# Binder mutations against a PRC-barrel domain: a candidate-by-candidate note

## The starting design and its footprint

The target was a PRC-barrel domain-containing protein from Halobacteriales; the sequence used may be one domain of it.

Target sequence: MVAQFTDRHLGKRVVDHNGVEVGTVDDVRNGDLYVKVGPDADSETLSELHWDGTVNKEVHRLPDQYVSDITDTTVRITI

The binder was an antibody Fv, with a heavy variable domain (VH) and a light variable domain (VL).

Starting design: VH: EVKLEESGGGLVQPGGSMKLSCVASRFPFSNSTMNWVRQSPEKGLEWVAQINFKYFGYATHYAESVKGRFTISRDDSKSSVYLQMNNLRAEDTGIYYCTGGSFSNWGQGTLVTVSA VL: DIVMTQAAPSVPVTPGESVSISCRSSKSLLDSEGDTDLYWFLQRPGQSPQLLIYRASTRHSGVPDRFSGSGSGTAFTLRISRVEAEDVGVYYCMQDVETPFTFGAGTKLELK

Predicted structure:
Amino acid sequence: MVAQFTDRHLGKRVVDHNGVEVGTVDDVRNGDLYVKVGPDADSETLSELHWDGTVNKEVHRLPDQYVSDITDTTVRITI
Amino acid sequence: EVKLEESGGGLVQPGGSMKLSCVASRFPFSNSTMNWVRQSPEKGLEWVAQINFKYFGYATHYAESVKGRFTISRDDSKSSVYLQMNNLRAEDTGIYYCTGGSFSNWGQGTLVTVSA
Amino acid sequence: DIVMTQAAPSVPVTPGESVSISCRSSKSLLDSEGDTDLYWFLQRPGQSPQLLIYRASTRHSGVPDRFSGSGSGTAFTLRISRVEAEDVGVYYCMQDVETPFTFGAGTKLELK
Repeated sequence: MVAQFTDRHLGKRVVDHNGVEVGTVDDVRNGDLYVKVGPDADSETLSELHWDGTVNKEVHRLPDQYVSDITDTTVRITI
Repeated sequence: EVKLEESGGGLVQPGGSMKLSCVASRFPFSNSTMNWVRQSPEKGLEWVAQINFKYFGYATHYAESVKGRFTISRDDSKSSVYLQMNNLRAEDTGIYYCTGGSFSNWGQGTLVTVSA
Repeated sequence: DIVMTQAAPSVPVTPGESVSISCRSSKSLLDSEGDTDLYWFLQRPGQSPQLLIYRASTRHSGVPDRFSGSGSGTAFTLRISRVEAEDVGVYYCMQDVETPFTFGAGTKLELK
């Protein structure tokens, strides 16, 4: 059993626990959210997500264990 | 609707210099890693250089064949990426493409010919 | 450097048939996030490369479903079902798991 995210979340802002934007939902594949990192994303947040090691990667899979809440406009993460 | 447009190519003698530009429109440039890729009949498609965006410290990477001679740079306020090419050699001849969005968008290419 | 090998320089095909194009890498293309960093491009005559497939099997937006990618680790296949005249061109695989990013030599799809 896996949480299944759908494409209705495309374009939502992804924010950390303080509401600071990390990126936007760019794609949904096999029930996983994929996030394009925003220009204002905090480097410490990216490091905690392990998104700082991929040289050419602009879009990253967001593991569902990091998702704490989804509203009409946002996806909030625990970090 | 997305457009990457390269410019600055042309004919240059060996040892010369040239600067390429690529302007992006309707493209999320400031959070995109940008690459230059060149193409020649002899070597096919060859990655040349990369520049990351702000949160990766604008880090740059280069193919070994161009290190020390080429410099990639960007200006986010102009949605532009540049390639300064110095000490050009015949083997640098090719069509130079600007590409971004994880290689999802490519410009039309600009021809660089290095010949006596 | 990761070597990308496309063993067939060209593949002839009759319109309406299916074709497979192979690519192998000298090293696993699995990245630290669990994605396989393998791309397929089509370059039609006189045009820039265009992205068909990324993450080994994900179609880029607007790419017809008759294009599909498969494989993992070091062996990959692009399948084109019901080949059409506009599918003519050179197909390239590429990796971006580590610099330098490297391309295969290309496989030319030709109608016979």

Residues are numbered sequentially along each chain as shown, not by an antibody scheme. Every structure and every binding outcome described here was computed, not measured, so whether any of these designs binds in reality is unknown.

In the modelled complex, VH lay over a largely nonpolar stretch of the target. Asn31 and Phe53 met the Val37 region, and Tyr55 rested against Pro39, Ala41 and Leu46. Further along, Asn35 and Gln50 hydrogen-bonded to target Asn56, while the backbone of Thr33 reached target Glu58. VL supplied most of the charge. Its Asp31, Glu33 and Asp35 formed salt bridges with target Lys57, Glu33 also hydrogen-bonded to His60, and Arg55 paired with Asp27. VL Thr58 sat against target Arg29, and both chains touched Asn56.

## CDR-H1 and the light-chain flank

The first candidate carried one mutation, S32K in VH. Following S32K, the binder was predicted to bind the target more weakly, and the working design stayed as it was. Ser32 is in CDR-H1, where it had made only marginal contact with target Lys36 and Glu58. The model could not place Lys32 reliably. A possible reason is that the new positive charge came close to Lys36, although Glu58 nearby might have been expected to welcome it.

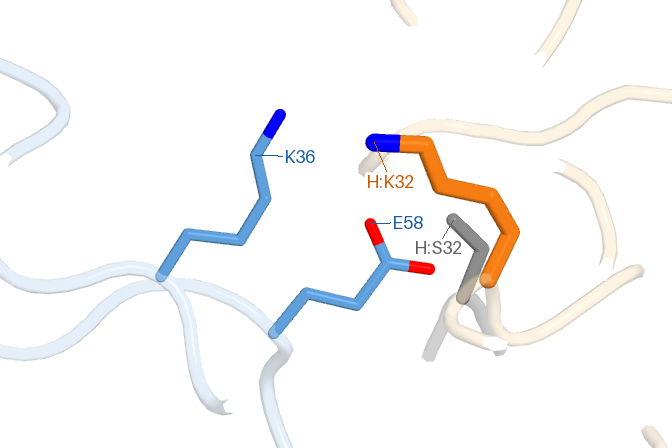
Close-up of S32K in VH, with the old side chain gray, the new one orange and target residues Lys36 and Glu58 blue. Each close-up shows one of several predicted models, with close polar atoms joined by dashes; the text goes by what most predictions agree on, which may be fewer bonds.

The next mutation was T58L in VL. The sequence containing T58L was predicted to bind the target more loosely, so it was set aside. Thr58, in CDR-L2, had packed against target Arg29. No trustworthy position emerged for Leu58. Leucine is larger and cannot hydrogen-bond through its side chain, which probably suited a charged arginine poorly.

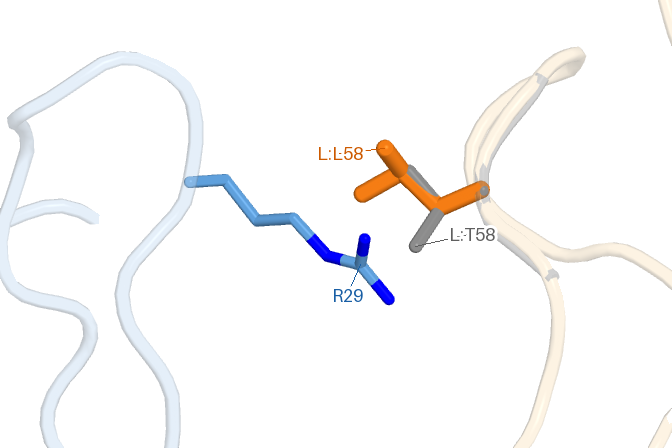
T58L in VL, laid onto the earlier design's pose, beside target residue Arg29.

D31G in VL was then modelled alone. This mutation was expected to leave affinity for the target about the same, and it was not carried forward. Asp31, in CDR-L1, had formed a salt bridge with target Lys57, and Gly31 held no lasting contact. Elsewhere, VL Glu33 and Asp35 also lost their salt bridges with Lys57, but VL Asp96 gained one, and Glu33 gained a hydrogen bond to the backbone of Arg61. The likeliest reading is that other acidic residues close to Lys57 made up for the missing charge.

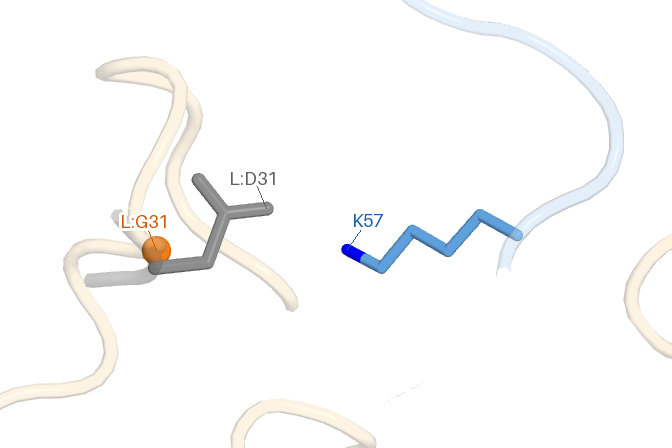
Close-up of D31G in VL, with target residue Lys57.

The following candidate combined S30T, N31D and S102G in VH with D31E in VL. Introduced together into the working design, they produced a predicted loss in binding, and the set was dropped. Asn31 had been the best anchored of these residues, packing on target Lys36, Gly38 and Pro39 and hydrogen-bonding to the backbone of Val37. Ser30 and Ser102 had made only light contact, and VL Asp31 had held Lys57. None of the replacements was placed with confidence. The loss belongs to the group and cannot be assigned to one member.

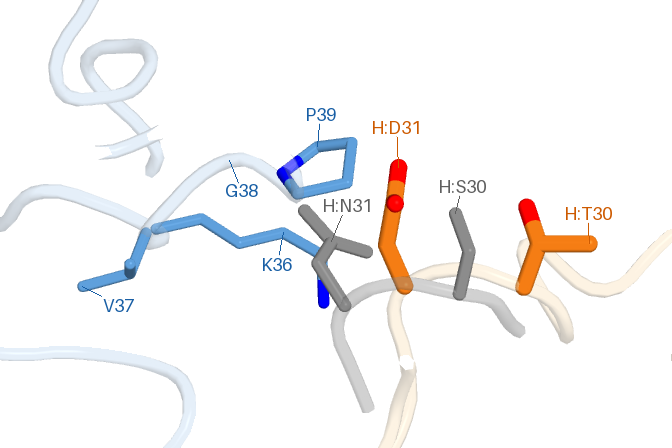
Close-up of N31D and S30T in VH, with target residues Lys36, Val37, Gly38 and Pro39.

## CDR-H2 and the charged light-chain edge

N52F in VH came next. Here is what N52F did to the binder in the model: it lowered predicted affinity, and the working design was kept. Asn52 lies in CDR-H2 and had only grazed target Val55. Phe52 had no dependable pose. Such a slight contact explains little by itself, but exchanging a small polar side chain for a bulky aromatic one may have disturbed the fit.

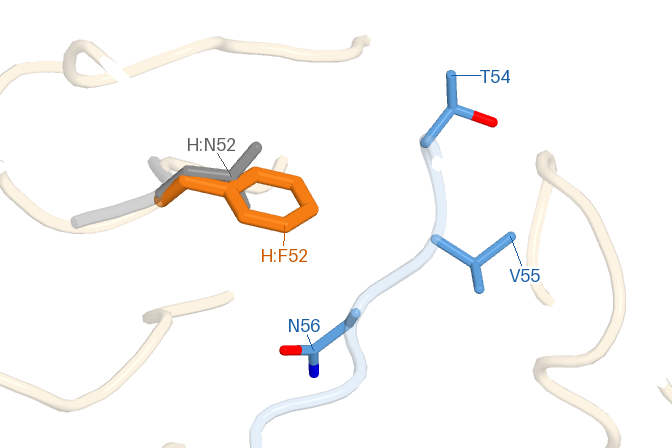
Close-up of N52F in VH, with target residues Thr54, Val55 and Asn56.

Another group joined N52L and F56L in VH to D35S and T58I in VL. Following these mutations, the binder was predicted to bind the target more weakly, and none was retained. Before the change, VH Phe56 had packed on target Asp52, VL Asp35 had paired with Lys57, and VL Thr58 had rested on Arg29. The model gave no reliable placement for any of the new side chains. The group removed an acid facing Lys57 and added nonpolar bulk, but their separate effects cannot be told apart.

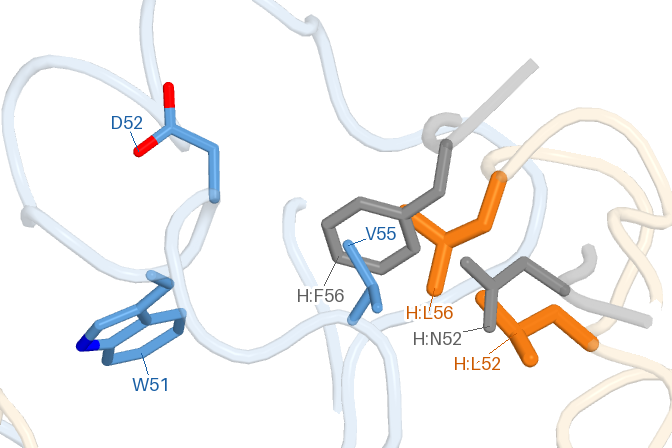
Close-up of F56L and N52L in VH, with target residues Trp51, Asp52 and Val55.

Y55K in VH was a single mutation in CDR-H2. The sequence containing Y55K was predicted to bind the target more loosely, so Tyr55 remained. That tyrosine had packed on target Pro39, Ala41 and Leu46. Lys55 could not be positioned with confidence. A positive charge was probably a poor match for these mostly nonpolar neighbors.

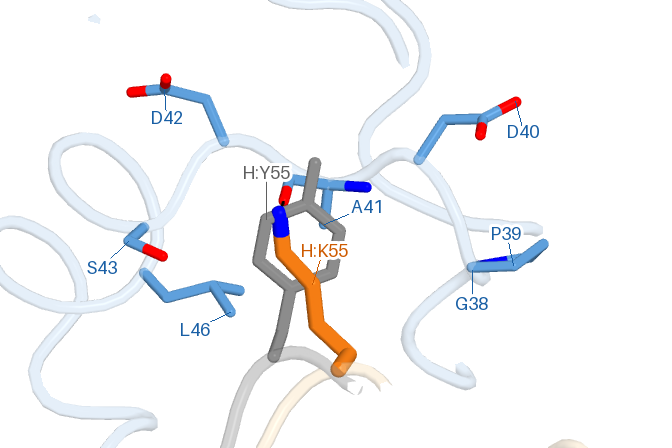
Close-up of Y55K in VH, with target residues Gly38, Pro39, Asp40, Ala41, Asp42, Ser43 and Leu46.

Attention then moved to CDR-L1 with E33M in VL. This mutation was expected to lower affinity for the target, and the working design did not change. Glu33 had formed a salt bridge with target Lys57 while also packing on His60 and hydrogen-bonding to it. Met33 had no credible pose. Methionine is uncharged, so it could not replace the salt bridge.

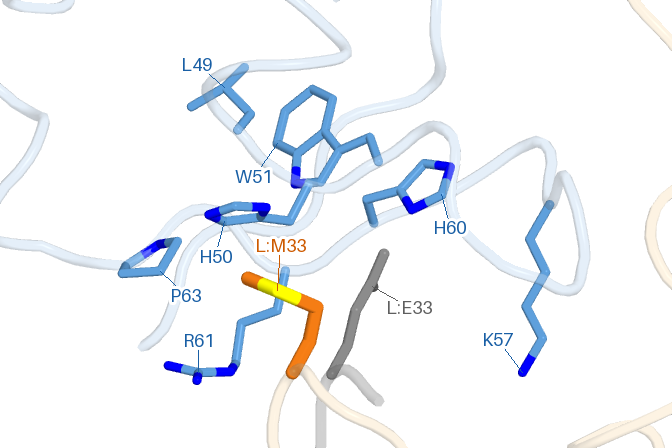
Close-up of E33M in VL, with target residues Leu49, His50, Trp51, Lys57, His60, Arg61 and Pro63.

N52L in VH was next modelled by itself. Introduced into the working design, N52L produced a predicted loss in binding, and it was rejected. Asn52 had only brushed target Val55, and the model was unsure where Leu52 would sit. Like phenylalanine at this position, leucine gave up a polar side chain for a larger nonpolar one, which is the likelier source of trouble than the loss of a faint contact.

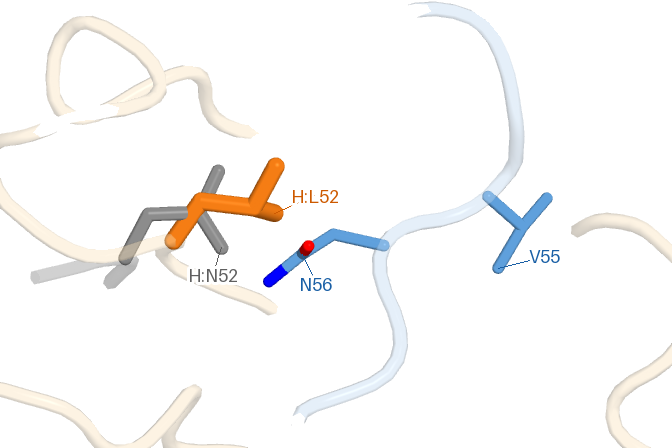
Close-up of N52L in VH, with target residues Val55 and Asn56.

The next candidate carried N31H and K54I in VH together with E33D and R55S in VL. Here is what the set did in the model: it lowered predicted affinity, and all of it was discarded. VH Asn31 had bonded to the backbone of target Val37, and VH Lys54 had lightly touched Pro39. VL Glu33 had engaged Lys57 and His60, while VL Arg55 had paired with Asp27 and packed on Tyr34. None of the new residues was placed dependably. Serine cannot keep the salt bridge to Asp27, but the other changes could have contributed as much.

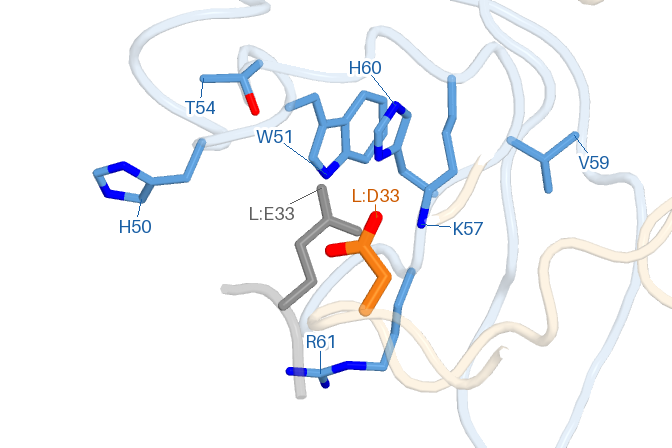
Close-up of E33D in VL, with target residues His50, Trp51, Thr54, Lys57, Val59, His60 and Arg61.

## CDR-H1 again, and the light-chain contacts

S30T in VH was now modelled alone. Following S30T, the binder was predicted to bind the target about as strongly as before, and Ser30 was kept. Ser30 had made only slight contact with target Pro39, and Thr30 made no lasting contact. Both side chains are small and carry a hydroxyl group, which fits the lack of any clear effect.

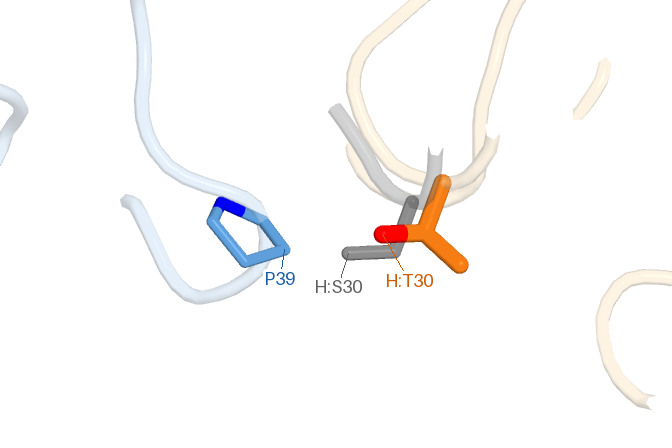
Close-up of S30T in VH, with target residue Pro39.

E33A in VL followed. The sequence containing E33A was predicted to bind the target more loosely, and Glu33 stayed. The glutamate's salt bridge with target Lys57 and its contacts with His60 were the interactions at stake. Ala33 was not confidently placed. Its short, uncharged side chain could not supply either the charge or the hydrogen bond.

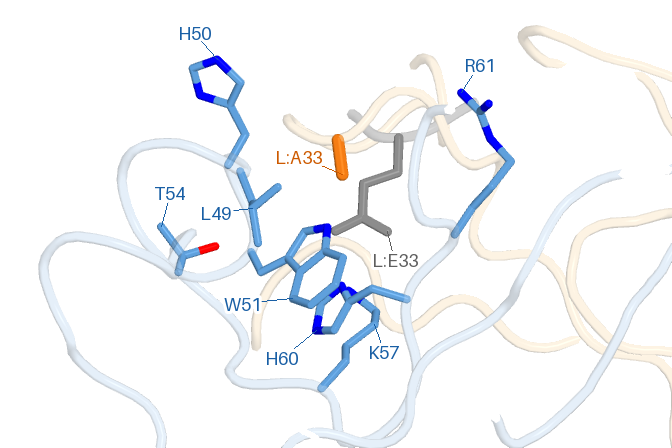
Close-up of E33A in VL, with target residues Leu49, His50, Trp51, Thr54, Lys57, His60 and Arg61.

T58S in VL returned to CDR-L2. This mutation was expected to raise affinity for the target, and it became part of the working design. Ser58 still packed on target Arg29, as Thr58 had. Around it, VL Asp35 moved onto Tyr34 and VL Asp96 gained a salt bridge with Lys57, while VL Glu33 and Asp35 lost theirs and VH Thr33 no longer packed on Glu58. Serine is smaller and still polar, which may have eased the fit beside Arg29, but these mixed shifts do not fully explain the gain.

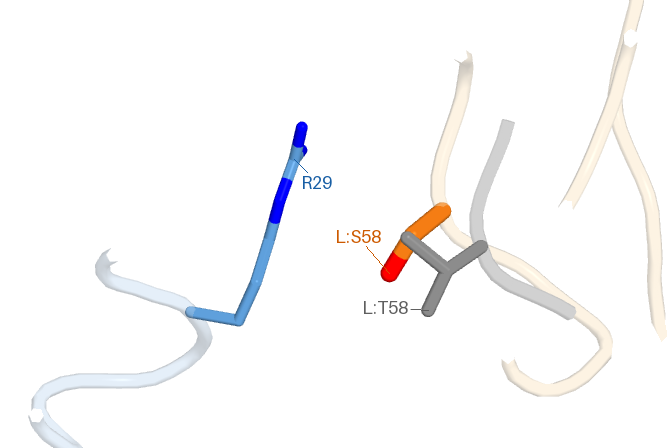
Close-up of T58S in VL, with target residue Arg29.

The next candidate placed F56E in VH alongside E33D, D35E and D37S in VL. Introduced into the working design, the set produced a large predicted loss in binding, and it was abandoned. VH Phe56 had by then only skimmed target Trp51 and Lys57. VL Glu33 had contacted His60 and, through its own backbone, Arg61. VL Asp35 had hydrogen-bonded to Tyr34, and VL Asp37 had paired with Lys57. No replacement had a reliable pose. D37S removed a salt-bridging charge, but the size of the loss cannot be pinned on any one mutation.

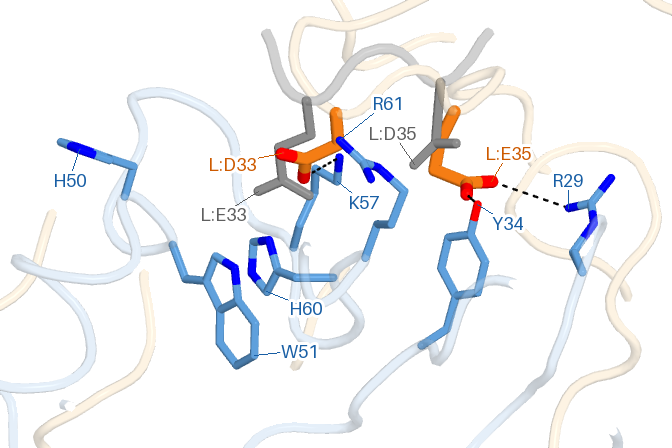
Close-up of E33D and D35E in VL, with target residues Arg29, Tyr34, His50, Trp51, Lys57, His60 and Arg61.

## The CDR-H2 tip and the center of the interface

Y55A in VH was made on the working design that already held VL Ser58. Here is what Y55A did in the model: it raised predicted affinity by a large margin, and it was carried forward. Tyr55 had packed on target Val37, Ser43 and Leu46. Ala55 packed on Ala41 instead, and its backbone hydrogen-bonded with the backbone of Pro39. Nearby, VH Phe53 came to pack on Pro39, and VH Phe56 on Val37 and Leu46. The smaller side chain probably made room for these phenylalanines to reach the nonpolar surface.

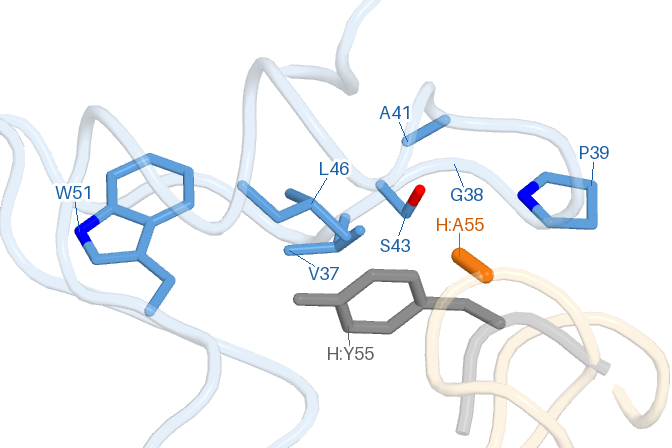
Close-up of Y55A in VH, with target residues Val37, Gly38, Pro39, Ala41, Ser43, Leu46 and Trp51.

The next candidate joined T33H and F103L in VH to S32N and T99V in VL. Following these mutations, the binder was predicted to bind the target more strongly, and all were adopted. VH His33 kept the backbone hydrogen bond to target Glu58, packed on Asn56, Lys57 and Glu58, and added a side-chain hydrogen bond to the backbone of Lys57. VL Asn32 bonded to the backbone of His50, a contact Ser32 had lacked. VH Leu103 and VL Val99 made only faint contact. VH Asn35 and Gln50 also gained bonds, to Asn56 and the backbone of Val55, while VH Phe53, Phe56 and His61 each lost a contact. The new bonds from His33 and Asn32 are plausible contributors, but no mutation was tested separately.

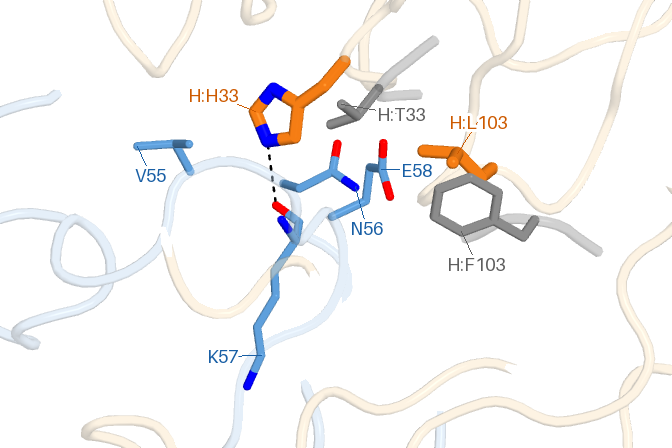
Close-up of T33H and F103L in VH, with target residues Val55, Asn56, Lys57 and Glu58.

This last working design was the overall best, predicted to bind far more strongly than the starting design. It carried T33H, Y55A and F103L in VH, and S32N, T58S and T99V in VL.

Final design: VH: EVKLEESGGGLVQPGGSMKLSCVASRFPFSNSHMNWVRQSPEKGLEWVAQINFKAFGYATHYAESVKGRFTISRDDSKSSVYLQMNNLRAEDTGIYYCTGGSLSNWGQGTLVTVSA VL: DIVMTQAAPSVPVTPGESVSISCRSSKSLLDNEGDTDLYWFLQRPGQSPQLLIYRASSRHSGVPDRFSGSGSGTAFTLRISRVEAEDVGVYYCMQDVEVPFTFGAGTKLELK

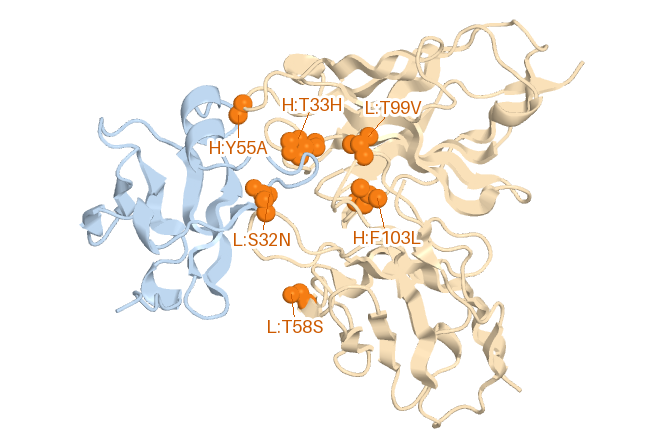
The whole final complex, with the target pale blue, the binder pale orange and the side chains that differ from the start shown as orange spheres.

## What this target wants from a binder

The predictions favored a small residue at VH 55. Alanine there was far better than tyrosine, while lysine was worse than tyrosine. In the final model, the neighboring Phe53 and Phe56 covered target Val37, Pro39 and Leu46. Changes to Phe56 were tried only within losing groups, so its own importance remains uncertain.

At VL 33, glutamate was favored. Methionine and alanine each lowered predicted affinity, consistent with a need for negative charge near target Lys57 and a partner for His60. Aspartate appeared only in losing combinations, so its shorter side chain was never judged alone. VL Asp31 was more dispensable, since glycine there changed little.

Beside target Arg29, VL 58 favored a small polar side chain: serine improved on threonine, and leucine was worse. VH 52 favored asparagine over phenylalanine or leucine, and in the final model Asn52 hydrogen-bonded to the backbone of Val55. VH 30 tolerated serine or threonine equally.

Histidine at VH 33 and asparagine at VL 32 looked promising for reaching the target's backbone, though they arrived together with other mutations. VH Asn31 and VL Arg55 kept useful-looking contacts with Val37 and Asp27, but their replacements were also tested only in groups.

Overall, the predictions favor acidic side chains facing Lys57, compact polar ones near Arg29 and Val55, and nonpolar ones over Val37 and Leu46. They advise against bulky nonpolar residues at VH 52 or VL 58, lysine at VH 32 or VH 55, and loss of the acid at VL 33.